The target was a DUF1885 family protein from Metabacillus arenae.

Target sequence: MASYAFIKLGEADTGFSREDLLHYIQYYKEITSKTGQQLDWGYENAAFPYDVDDVDDHLVLASKERGYYKIFLSVQQKDENEQKHTYIQVFLPEKATHGDKGKANEFCKFIAKKVKGELHLFSGKVMSFNKK

Starting binder sequence: NKNEERIAEIIVDFIFDIVEKFDDDDEDEELDKIASLFARLFAKHPNLFPLFKKEMKKRMEERGASFSFRIMEFIDKIIDKYEELAKKNQ

Here is the predicted structure of the unmutated complex.
């Protein structure tokens, strides 16, 4: 079943772009590769089993690894009451696997913490990382 | 030896417990302090470091893709700090 989660950014974050989102995903991949290297282990594909493609107005994380398929990420703007709101959407297509859902949950939490956003998970649970 | 192997296992168990409890972005400074403490522990007991790495590798192999990003970030901090301390002692 296709589903999505999203991260709502604060009003001050109107400049957040797809390039910023790509940077966070690449950072995630870099850190997981570093851990595998430091532990003398070929773990990097197991921890981040996707190739990252920046296409049109979204990111596609696609895998050829068994147990993974695809995750879609996008940055969207929505006008509400004369104010623009930025959302980061994480979309699981119908063919998404349990592996994809697990990584998508990890990406959601990681990104929401980095941008200090309000995370609305696939389950409907809301987690806020806004202002302390 | 067996005692050092058991101590390394306990350290890894403790790290998993700590990271599970630190899910706040204010925790980055606290995690940095804790990583420094573990790095100094390994500097004083260098036989534990390779056993720690071996146990961490074992845990990652068992958990695969479900192994949390926060734990990987924290391990990287500990190892970086330990290696810096080891260079200073040469």
């Amino acid at each position: 079943m296709a589903s999505y989660a999203f991260i709502k950014l604060g009003e001050a974050d109107t400049g957040f772009s797809r390039e910023d989102l790509l940077h966070y995903i690449q950072y995630y991949k870099e850190i997981t590769s570093k851990t595998g290297q430091q532990l003398d282990w070929g773990y990097e594909n197991a921890a981040f089993p996707y190739d990252v493609d920046d296409v049109d107005d979204h990111l596609v994380l696609a895998s050829k690894e068994r147990g993974y398929y695809k995750i879609f990420l996008s940055v969207q703007q929505k006008d509400e009451n004369e104010q623009k709101h930025t959302y980061i959407q994480v979309f699981l297509p119908e063919k998404a696997t349990h592996g994809d859902k697990g990584k998508a949950n990890e990406f959601c939490k990681f990104i929401a913490k980095k941008v200090k956003g309000e995370l609305h998970l696939f389950s409907g649970k809301v987690m806020s990382f806004n202002k302390k | 030896n067996k005692n050092e192997e058991r101590i390394a296992e306990i350290i890894v168990d403790f790290i998993f417990d700590i990271v599970e409890k630190f899910d706040d972005d204010d925790e980055d400074e606290e995690l940095d302090k804790i990583a420094s403490l573990f790095a100094r522990l390994f500097a004083k007991h260098p036989n534990l470091f390779p056993l720690f790495k071996k146990e961490m590798k074992k845990r990652m192999e068992e958990r695969g893709a479900s192994f949390s990003f926060r734990i990987m970030e924290f391990i990287d901090k500990i190892i970086d700090k330990y290696e810096e301390l080891a260079k200073k002692n040469q």

All structures and outcomes described here were computed predictions, and none was checked by experiment.

## Mutant 1: D28R

Binder residue D28, in helix 2, had no lasting contact with the target. D28R was predicted to be tolerated, scoring level with the starting design, which remained the running best. The arginine lay near the target's K114, a pairing of like charges that offered no attraction but apparently cost little.

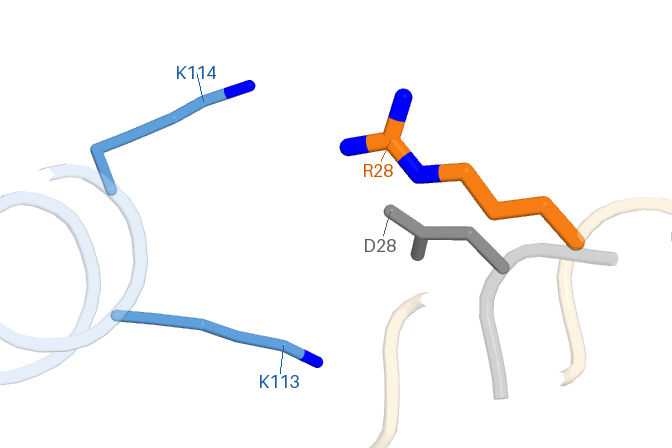
D28R near target K113 and K114, with the old side chain in gray, the new one in orange and target residues in blue. Here and below, any dashes link polar atoms that lie close in one sampled model; the text goes by what most predictions agree on, which may be fewer bonds.

## Mutant 2: D23S and A65R

Both edits fell in binder loops, where D23 grazed target K113 and A65 rested against target Y68 and K103. The mutant scored about the same as the running best and was not kept. S23 lost touch with the target, while R65 formed a salt bridge with target E65, hydrogen-bonded to the A46 backbone and lay against A46, P49 and Y68. These additional contacts brought no net predicted gain.

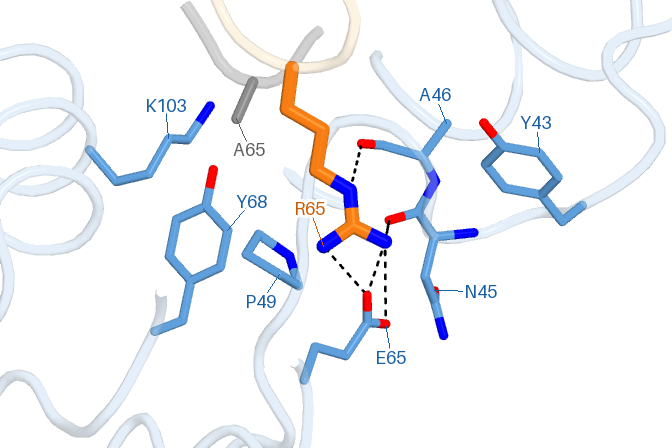
A65R with target A46, P49, E65, Y68 and K103.

## Mutant 3: D28S

Serine next replaced the binder's D28, which sat clear of the target. The edit was expected neither to help nor to hurt, and was set aside. S28 made no lasting contact either. With acidic, basic and neutral side chains all faring alike, this position probably contributed little to the interface.

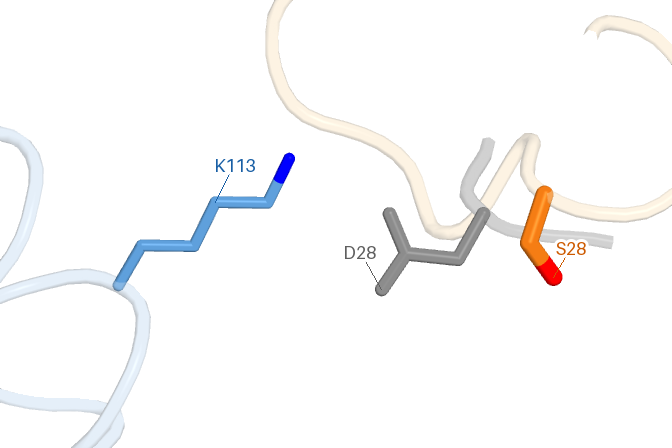
D28S with target K113.

## Mutant 4: F69L

F69, in binder helix 4, sat in a largely hydrophobic patch formed by target Y27, Y28, I31, T32 and F110. F69L was predicted to be advantageous and became the running best. Leucine kept all these neighbors except T32, and the hydrogen bond to target Q38 passed from binder D80 to D76. The smaller, more flexible side chain may have fitted among the target's rings more easily than a rigid phenyl group.

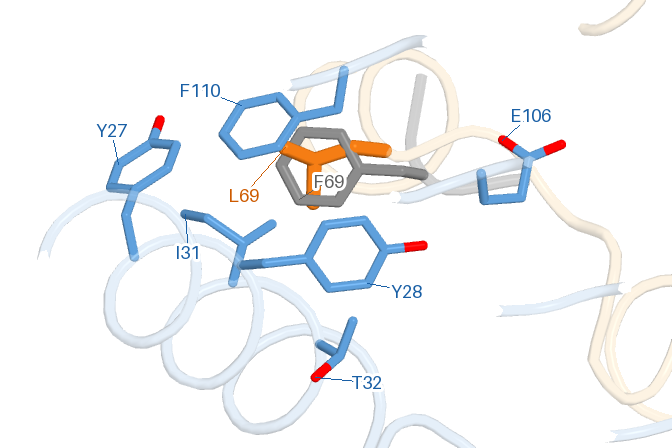
F69L with target Y27, Y28, I31, T32 and F110.

## Mutant 5: D76R and D80E

Farther along helix 4, binder D76 lay against target K34 and T35 and hydrogen-bonded to T35 and Q38, while D80 formed a salt bridge with K34. Together, D76R and D80E were expected to hurt severely and were rejected. The complex could not be modelled reliably, so there were no new contacts to inspect. A long, positive arginine beside K34 was a plausible cause, although the longer acid at position 80 could also have contributed.

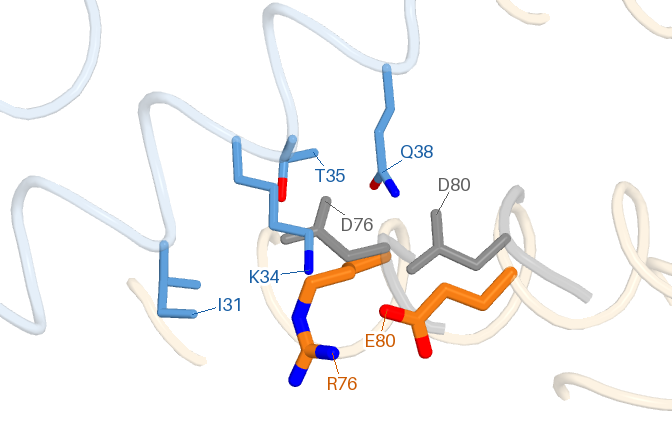
D76R and D80E with target I31, K34, T35 and Q38.

## Mutant 6: A65G, S66N and D76N

In the binder loop, A65 contacted target Y68, G99, G102 and K103, and S66 brushed G102 and E106. D76 engaged target K34, T35 and Q38. The combined edits were predicted to be tolerated, leaving the running best unchanged. The G65 backbone and N66 both hydrogen-bonded to K103. N76 stayed against K34 and bonded to T35, while D80 took over the bond to Q38. A neutral amide could apparently do much of the aspartate's work.

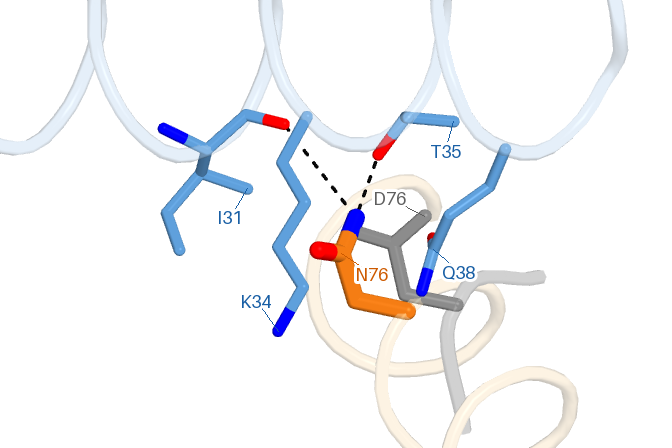
D76N with target I31, K34, T35 and Q38.

## Mutant 7: A65F and M72Y

Binder A65 lay against target Y68, G99, G102 and K103. M72, in helix 4, contacted target T32 and T35, with a backbone hydrogen bond to T35. With both replaced by aromatic residues, the mutant scored above the running best and succeeded it. F65 turned toward target W41, A46 and A47, and Y72 reached W41 and A47 while preserving the methionine's contacts. The rings probably covered more of this nonpolar loop surface, though neither edit could be credited alone.

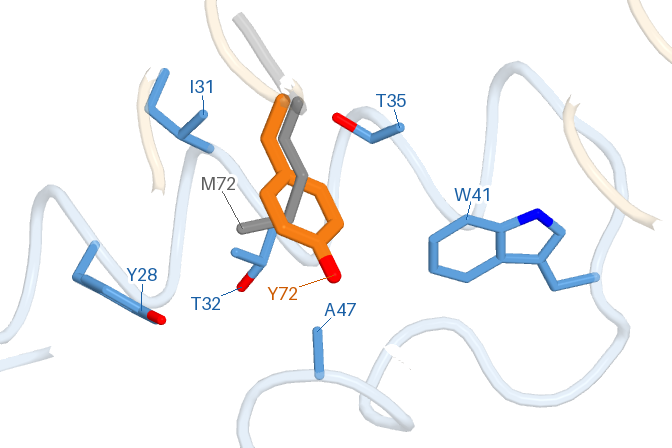
M72Y with target T32, T35, W41 and A47.

## Mutant 8: Y72F and E83D

The binder's Y72 spanned target T32, T35, W41 and A47, whereas E83, later in helix 4, only skimmed Q38. Y72F with E83D made little predicted difference and was not carried forward. F72 reproduced the tyrosine's contacts and D83 remained marginal, suggesting that the hydroxyl at position 72 was dispensable.

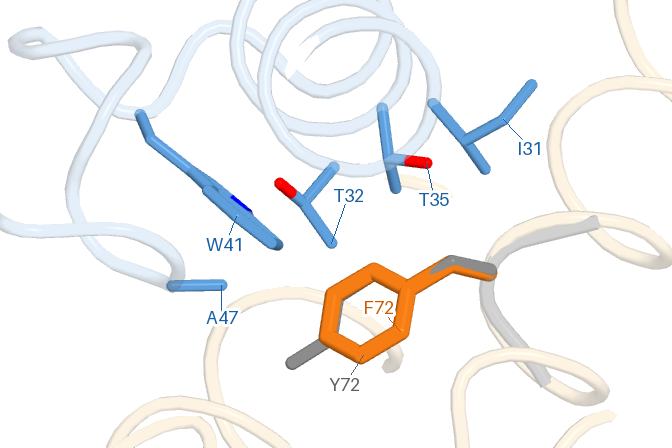
Y72F with target T32, T35, W41 and A47.

## Mutant 9: L69V and D80F

Binder L69 nestled among target Y27, Y28, I31 and F110, and D80 paired with K34 and hydrogen-bonded to Q38. These two edits were predicted to be highly damaging and were discarded. V69 reached only Y28 and F110, F80 found no stable partner, and binder Y72 and D76 lost their hydrogen bonds to T35. An underfilled hydrophobic patch, a missing salt bridge or both could have explained the drop.

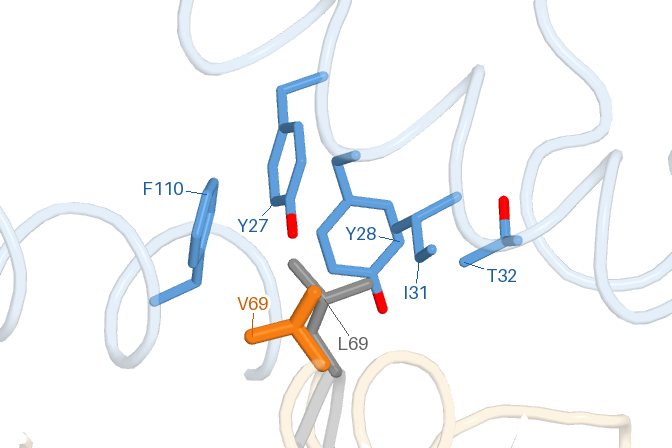
L69V with target Y27, Y28, I31 and F110.

## Mutant 10: M60L and D76N

M60, in binder helix 3, leaned on target W41. D76 lay against target K34 and T35, hydrogen-bonding to both the side chain and backbone of T35. The pair of edits was expected to help, and the mutant became the running best.

L60 made only glancing contact with T35 and L39. N76 kept the T35 bonds and added others to the I31 backbone and, through its own backbone, to Q38. An amide can donate hydrogen bonds to backbone carbonyls, as a charged carboxylate cannot, which may have suited this helix. However, D76N had also appeared in mutant 6 without a gain, so M60L or the surrounding residues may have mattered.

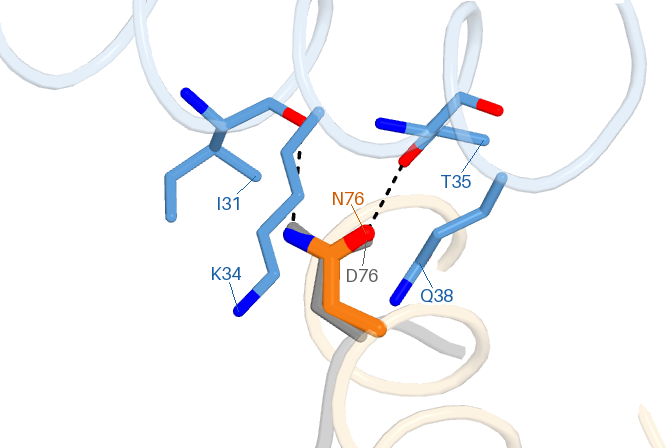
D76N with target I31, K34, T35 and Q38.

## Mutant 11: Y72H and I75F

In the running best, binder Y72 touched target T32, T35 and A47, and I75, a helical turn away, rested on T35. The mutant carrying Y72H and I75F scored far below it and was dropped. H72 gave up A47 and hydrogen-bonded to T35 and Y43, F75 extended to L39, and binder N76 lost its backbone bond to Q38. The more polar ring at 72 or the bulkier one at 75 may have unsettled helix 4.

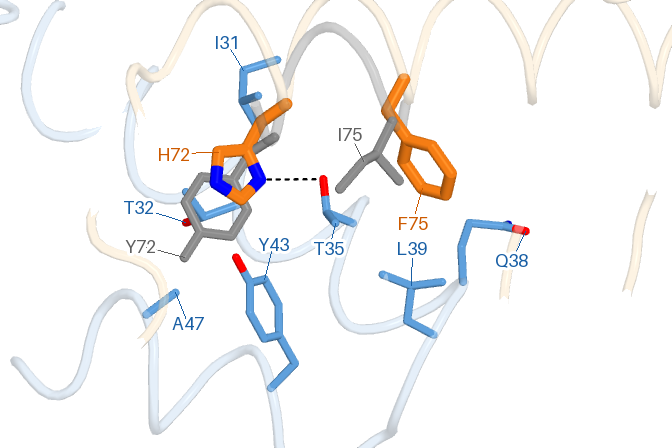
Y72H and I75F with target T32, T35, L39, Y43 and A47.

## Mutant 12: D24S and S66N

Of these binder loop residues, D24 grazed target K113 and S66 had no consistent partner. The edits were predicted to be tolerated but offered no advance and were not retained. S24 remained peripheral, and N66 touched target G102 without the K103 hydrogen bond seen in mutant 6, where its neighbor had been glycine instead of phenylalanine.

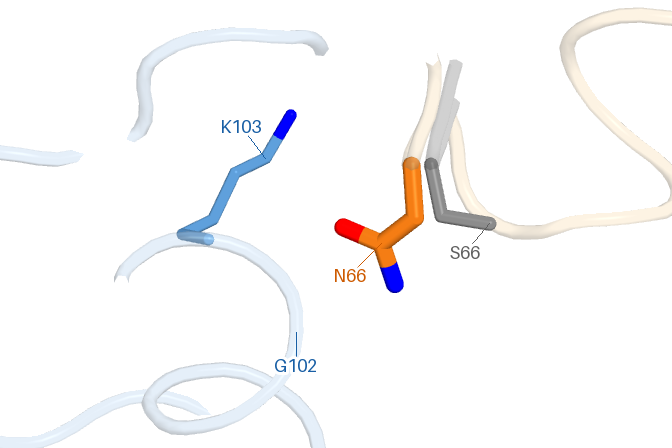
S66N with target G102 and K103.

## Mutant 13: E61Q and R63L

Near the end of binder helix 3, E61 lightly touched target Y43, and R63 made no sustained contact. E61Q with R63L was expected to hurt greatly, so the running best stood. Q61 lay against target W41, L63 stayed off the target, and binder F65 lost contact with A46. These small shifts did not explain so large a fall.

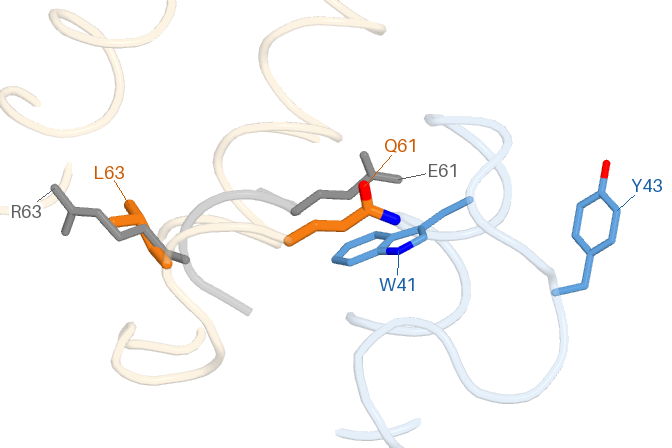
E61Q and R63L with target W41 and Y43.

## Mutant 14: E61K, F65L and D80Y

Binder E61 skimmed target Y43, F65 covered Y43, A46 and A47, and D80 held K34 and Q38. The triple mutant scored well below the running best, a large loss, and was rejected. K61 and L65 both reached W41, but Y80 lost the salt bridge and merely brushed Q38. Binder N76 also shifted toward Q38, losing hold of I31 and K34 and a bond to T35. Disruption of this polar network was a likely contributor, as in mutant 9, although the edits could not be separated.

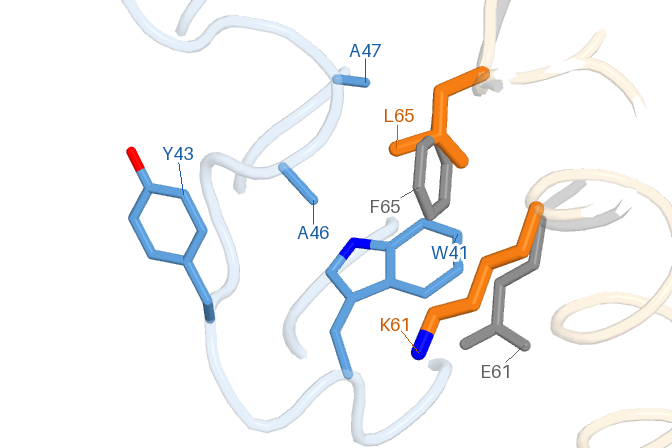
F65L and E61K with target W41, Y43, A46 and A47.

## Mutant 15: D24G and Y72Q

The binder's D24 had only fleeting contact with target K113, while Y72 lay across T32, T35 and A47. This combination was predicted to be damaging and was not kept. G24 left the interface. Q72 hydrogen-bonded to T35 but did not reach A47, and binder I75 slipped off T35. Since position 24 had accepted serine, the missing ring at 72 seemed the likelier cause.

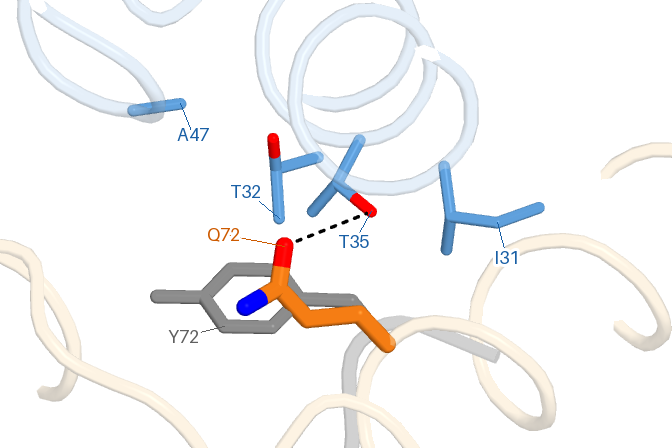
Y72Q with target T32, T35 and A47.

## Mutant 16: I75F

This time I75F was made alone, replacing the binder isoleucine that rested on target T35. It was expected to hurt badly and was discarded. F75 only grazed Q38, and binder N76 again lost its backbone bond to that residue. The site probably lacked room for a phenyl ring, and this edit by itself could have accounted for the result of mutant 11.

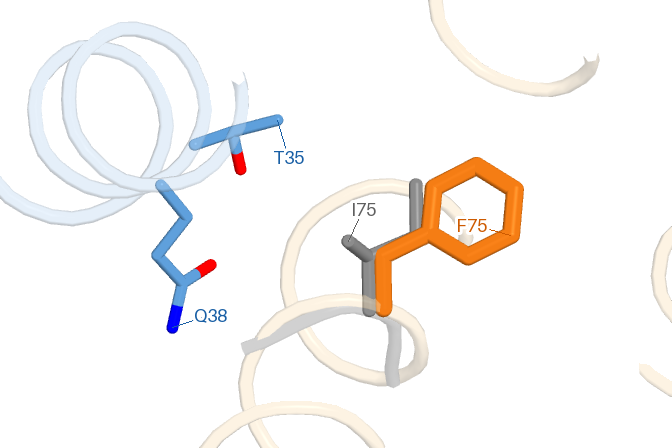
I75F with target T35 and Q38.

## Mutant 17: I11V, F65G and S66N

Neither I11, in binder helix 1, nor the loop residue S66 held a lasting target contact, while F65 lay against target Y43, A46 and A47. The three edits were predicted to be advantageous and gave a new running best.

V11 stayed away from the target, and G65 made only light contacts. N66 hydrogen-bonded to target K103 and lay against K103 and E106. Nearby, the binder's G64 backbone bonded to K103, and E61 gained a hydrogen bond to W41. Glycine may have freed the loop to settle against K103, consistent with mutants 6 and 12, though a contribution from I11V could not be excluded.

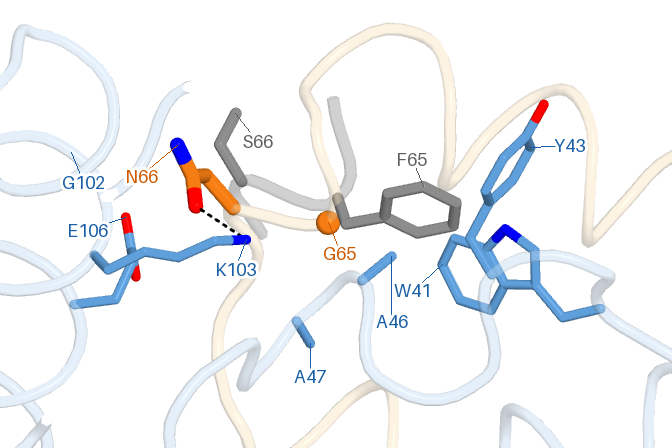
F65G and S66N with target W41, Y43, A46, A47, K103 and E106.

## Mutant 18: D25P and Y72H

Binder D25 brushed target K113 from its loop, and Y72 still contacted T32, T35 and A47. With proline and histidine in their places, the mutant scored below the running best and was set aside. P25 made no lasting contact, and binder D23 lost its backbone bond to K113. H72 lost A47 and the backbone bond to T35. Either a stiffened loop or the smaller, more polar ring could have been responsible.

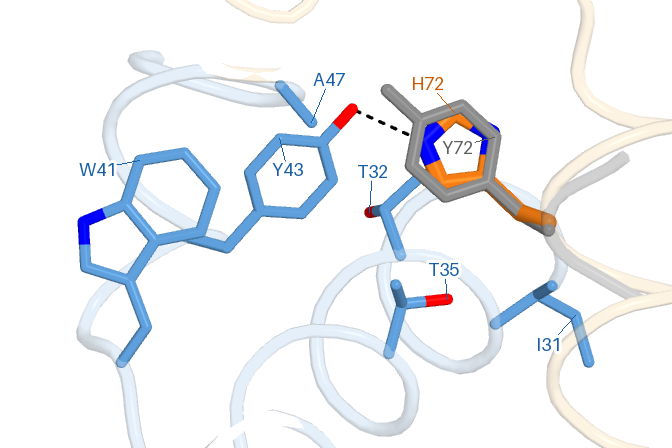
Y72H with target T32, T35 and A47.

## Mutant 19: E61Q, Y72H and I75F

Binder E61 now hydrogen-bonded to target W41 and lay against W41 and Y43. Y72 covered T32, T35 and A47, and I75 touched T35. Replacing all three was predicted to be severely damaging, and the running best was unchanged. Q61 lost the W41 hydrogen bond, H72 exchanged A47 for Y43, and F75 reached L39 while binder M56 lost contact with it. The result agreed with the poor showing of I75F alone, though the other edits may have added to it.

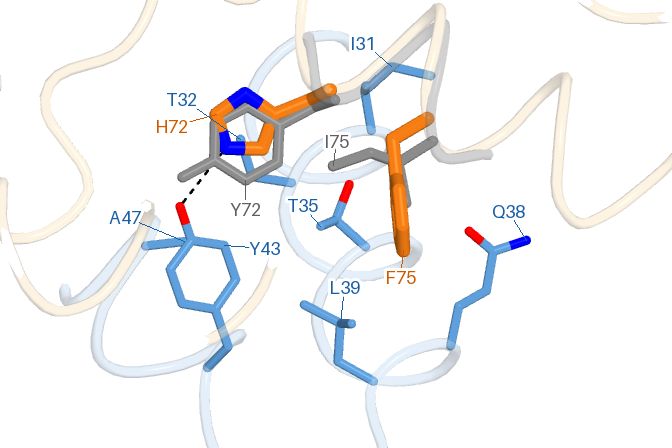
Y72H and I75F with target T32, T35, L39, Y43 and A47.

## What the predictions favored

The best design overall was mutant 17, which scored far above the start and had a confidently predicted interface. It differed from the starting binder by I11V, M60L, A65G, S66N, F69L, M72Y and D76N.

Final binder sequence: NKNEERIAEIVVDFIFDIVEKFDDDDEDEELDKIASLFARLFAKHPNLFPLFKKEMKKRLEERGGNFSLRIYEFINKIIDKYEELAKKNQ

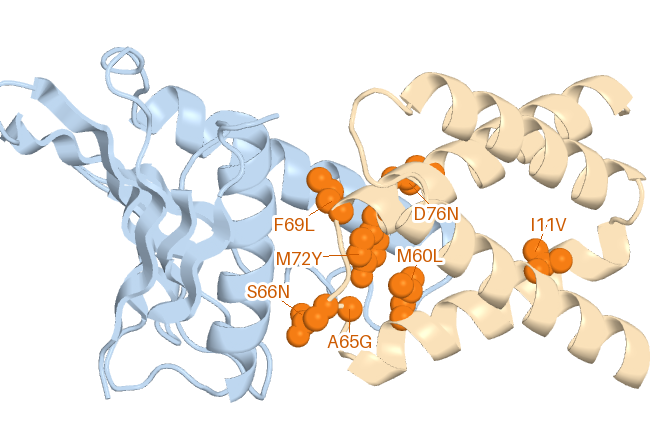
The final complex, with the target in pale blue, the binder in pale orange and side chains that differ from the start as orange spheres.

Binder helix 4 carried much of the modelled interface. The predictions favored leucine at 69 for the target's Y27, Y28, I31 and F110 patch, tyrosine or phenylalanine at 72 across T32, T35 and A47, and isoleucine at 75 against T35. Beyond these, they favored polar residues: asparagine at 76 to bond with target I31 and T35, and aspartate at 80 to pair with K34 and Q38.

In binder helix 3, the preferred design placed M56 against target L39, and L60 and a hydrogen-bonding E61 against W41. In the following loop, glycine at 65 with asparagine at 66 suited target K103, although this pair gave a gain in only one setting. Binder position 28 appeared free to vary.

The clearest thing to avoid was phenylalanine at 75, the only edit predicted to be damaging on its own. Valine at 69, histidine or glutamine at 72, arginine at 76 and replacements of E61 or D80 all appeared only in combinations that scored lower, so the predictions argued against them with less certainty.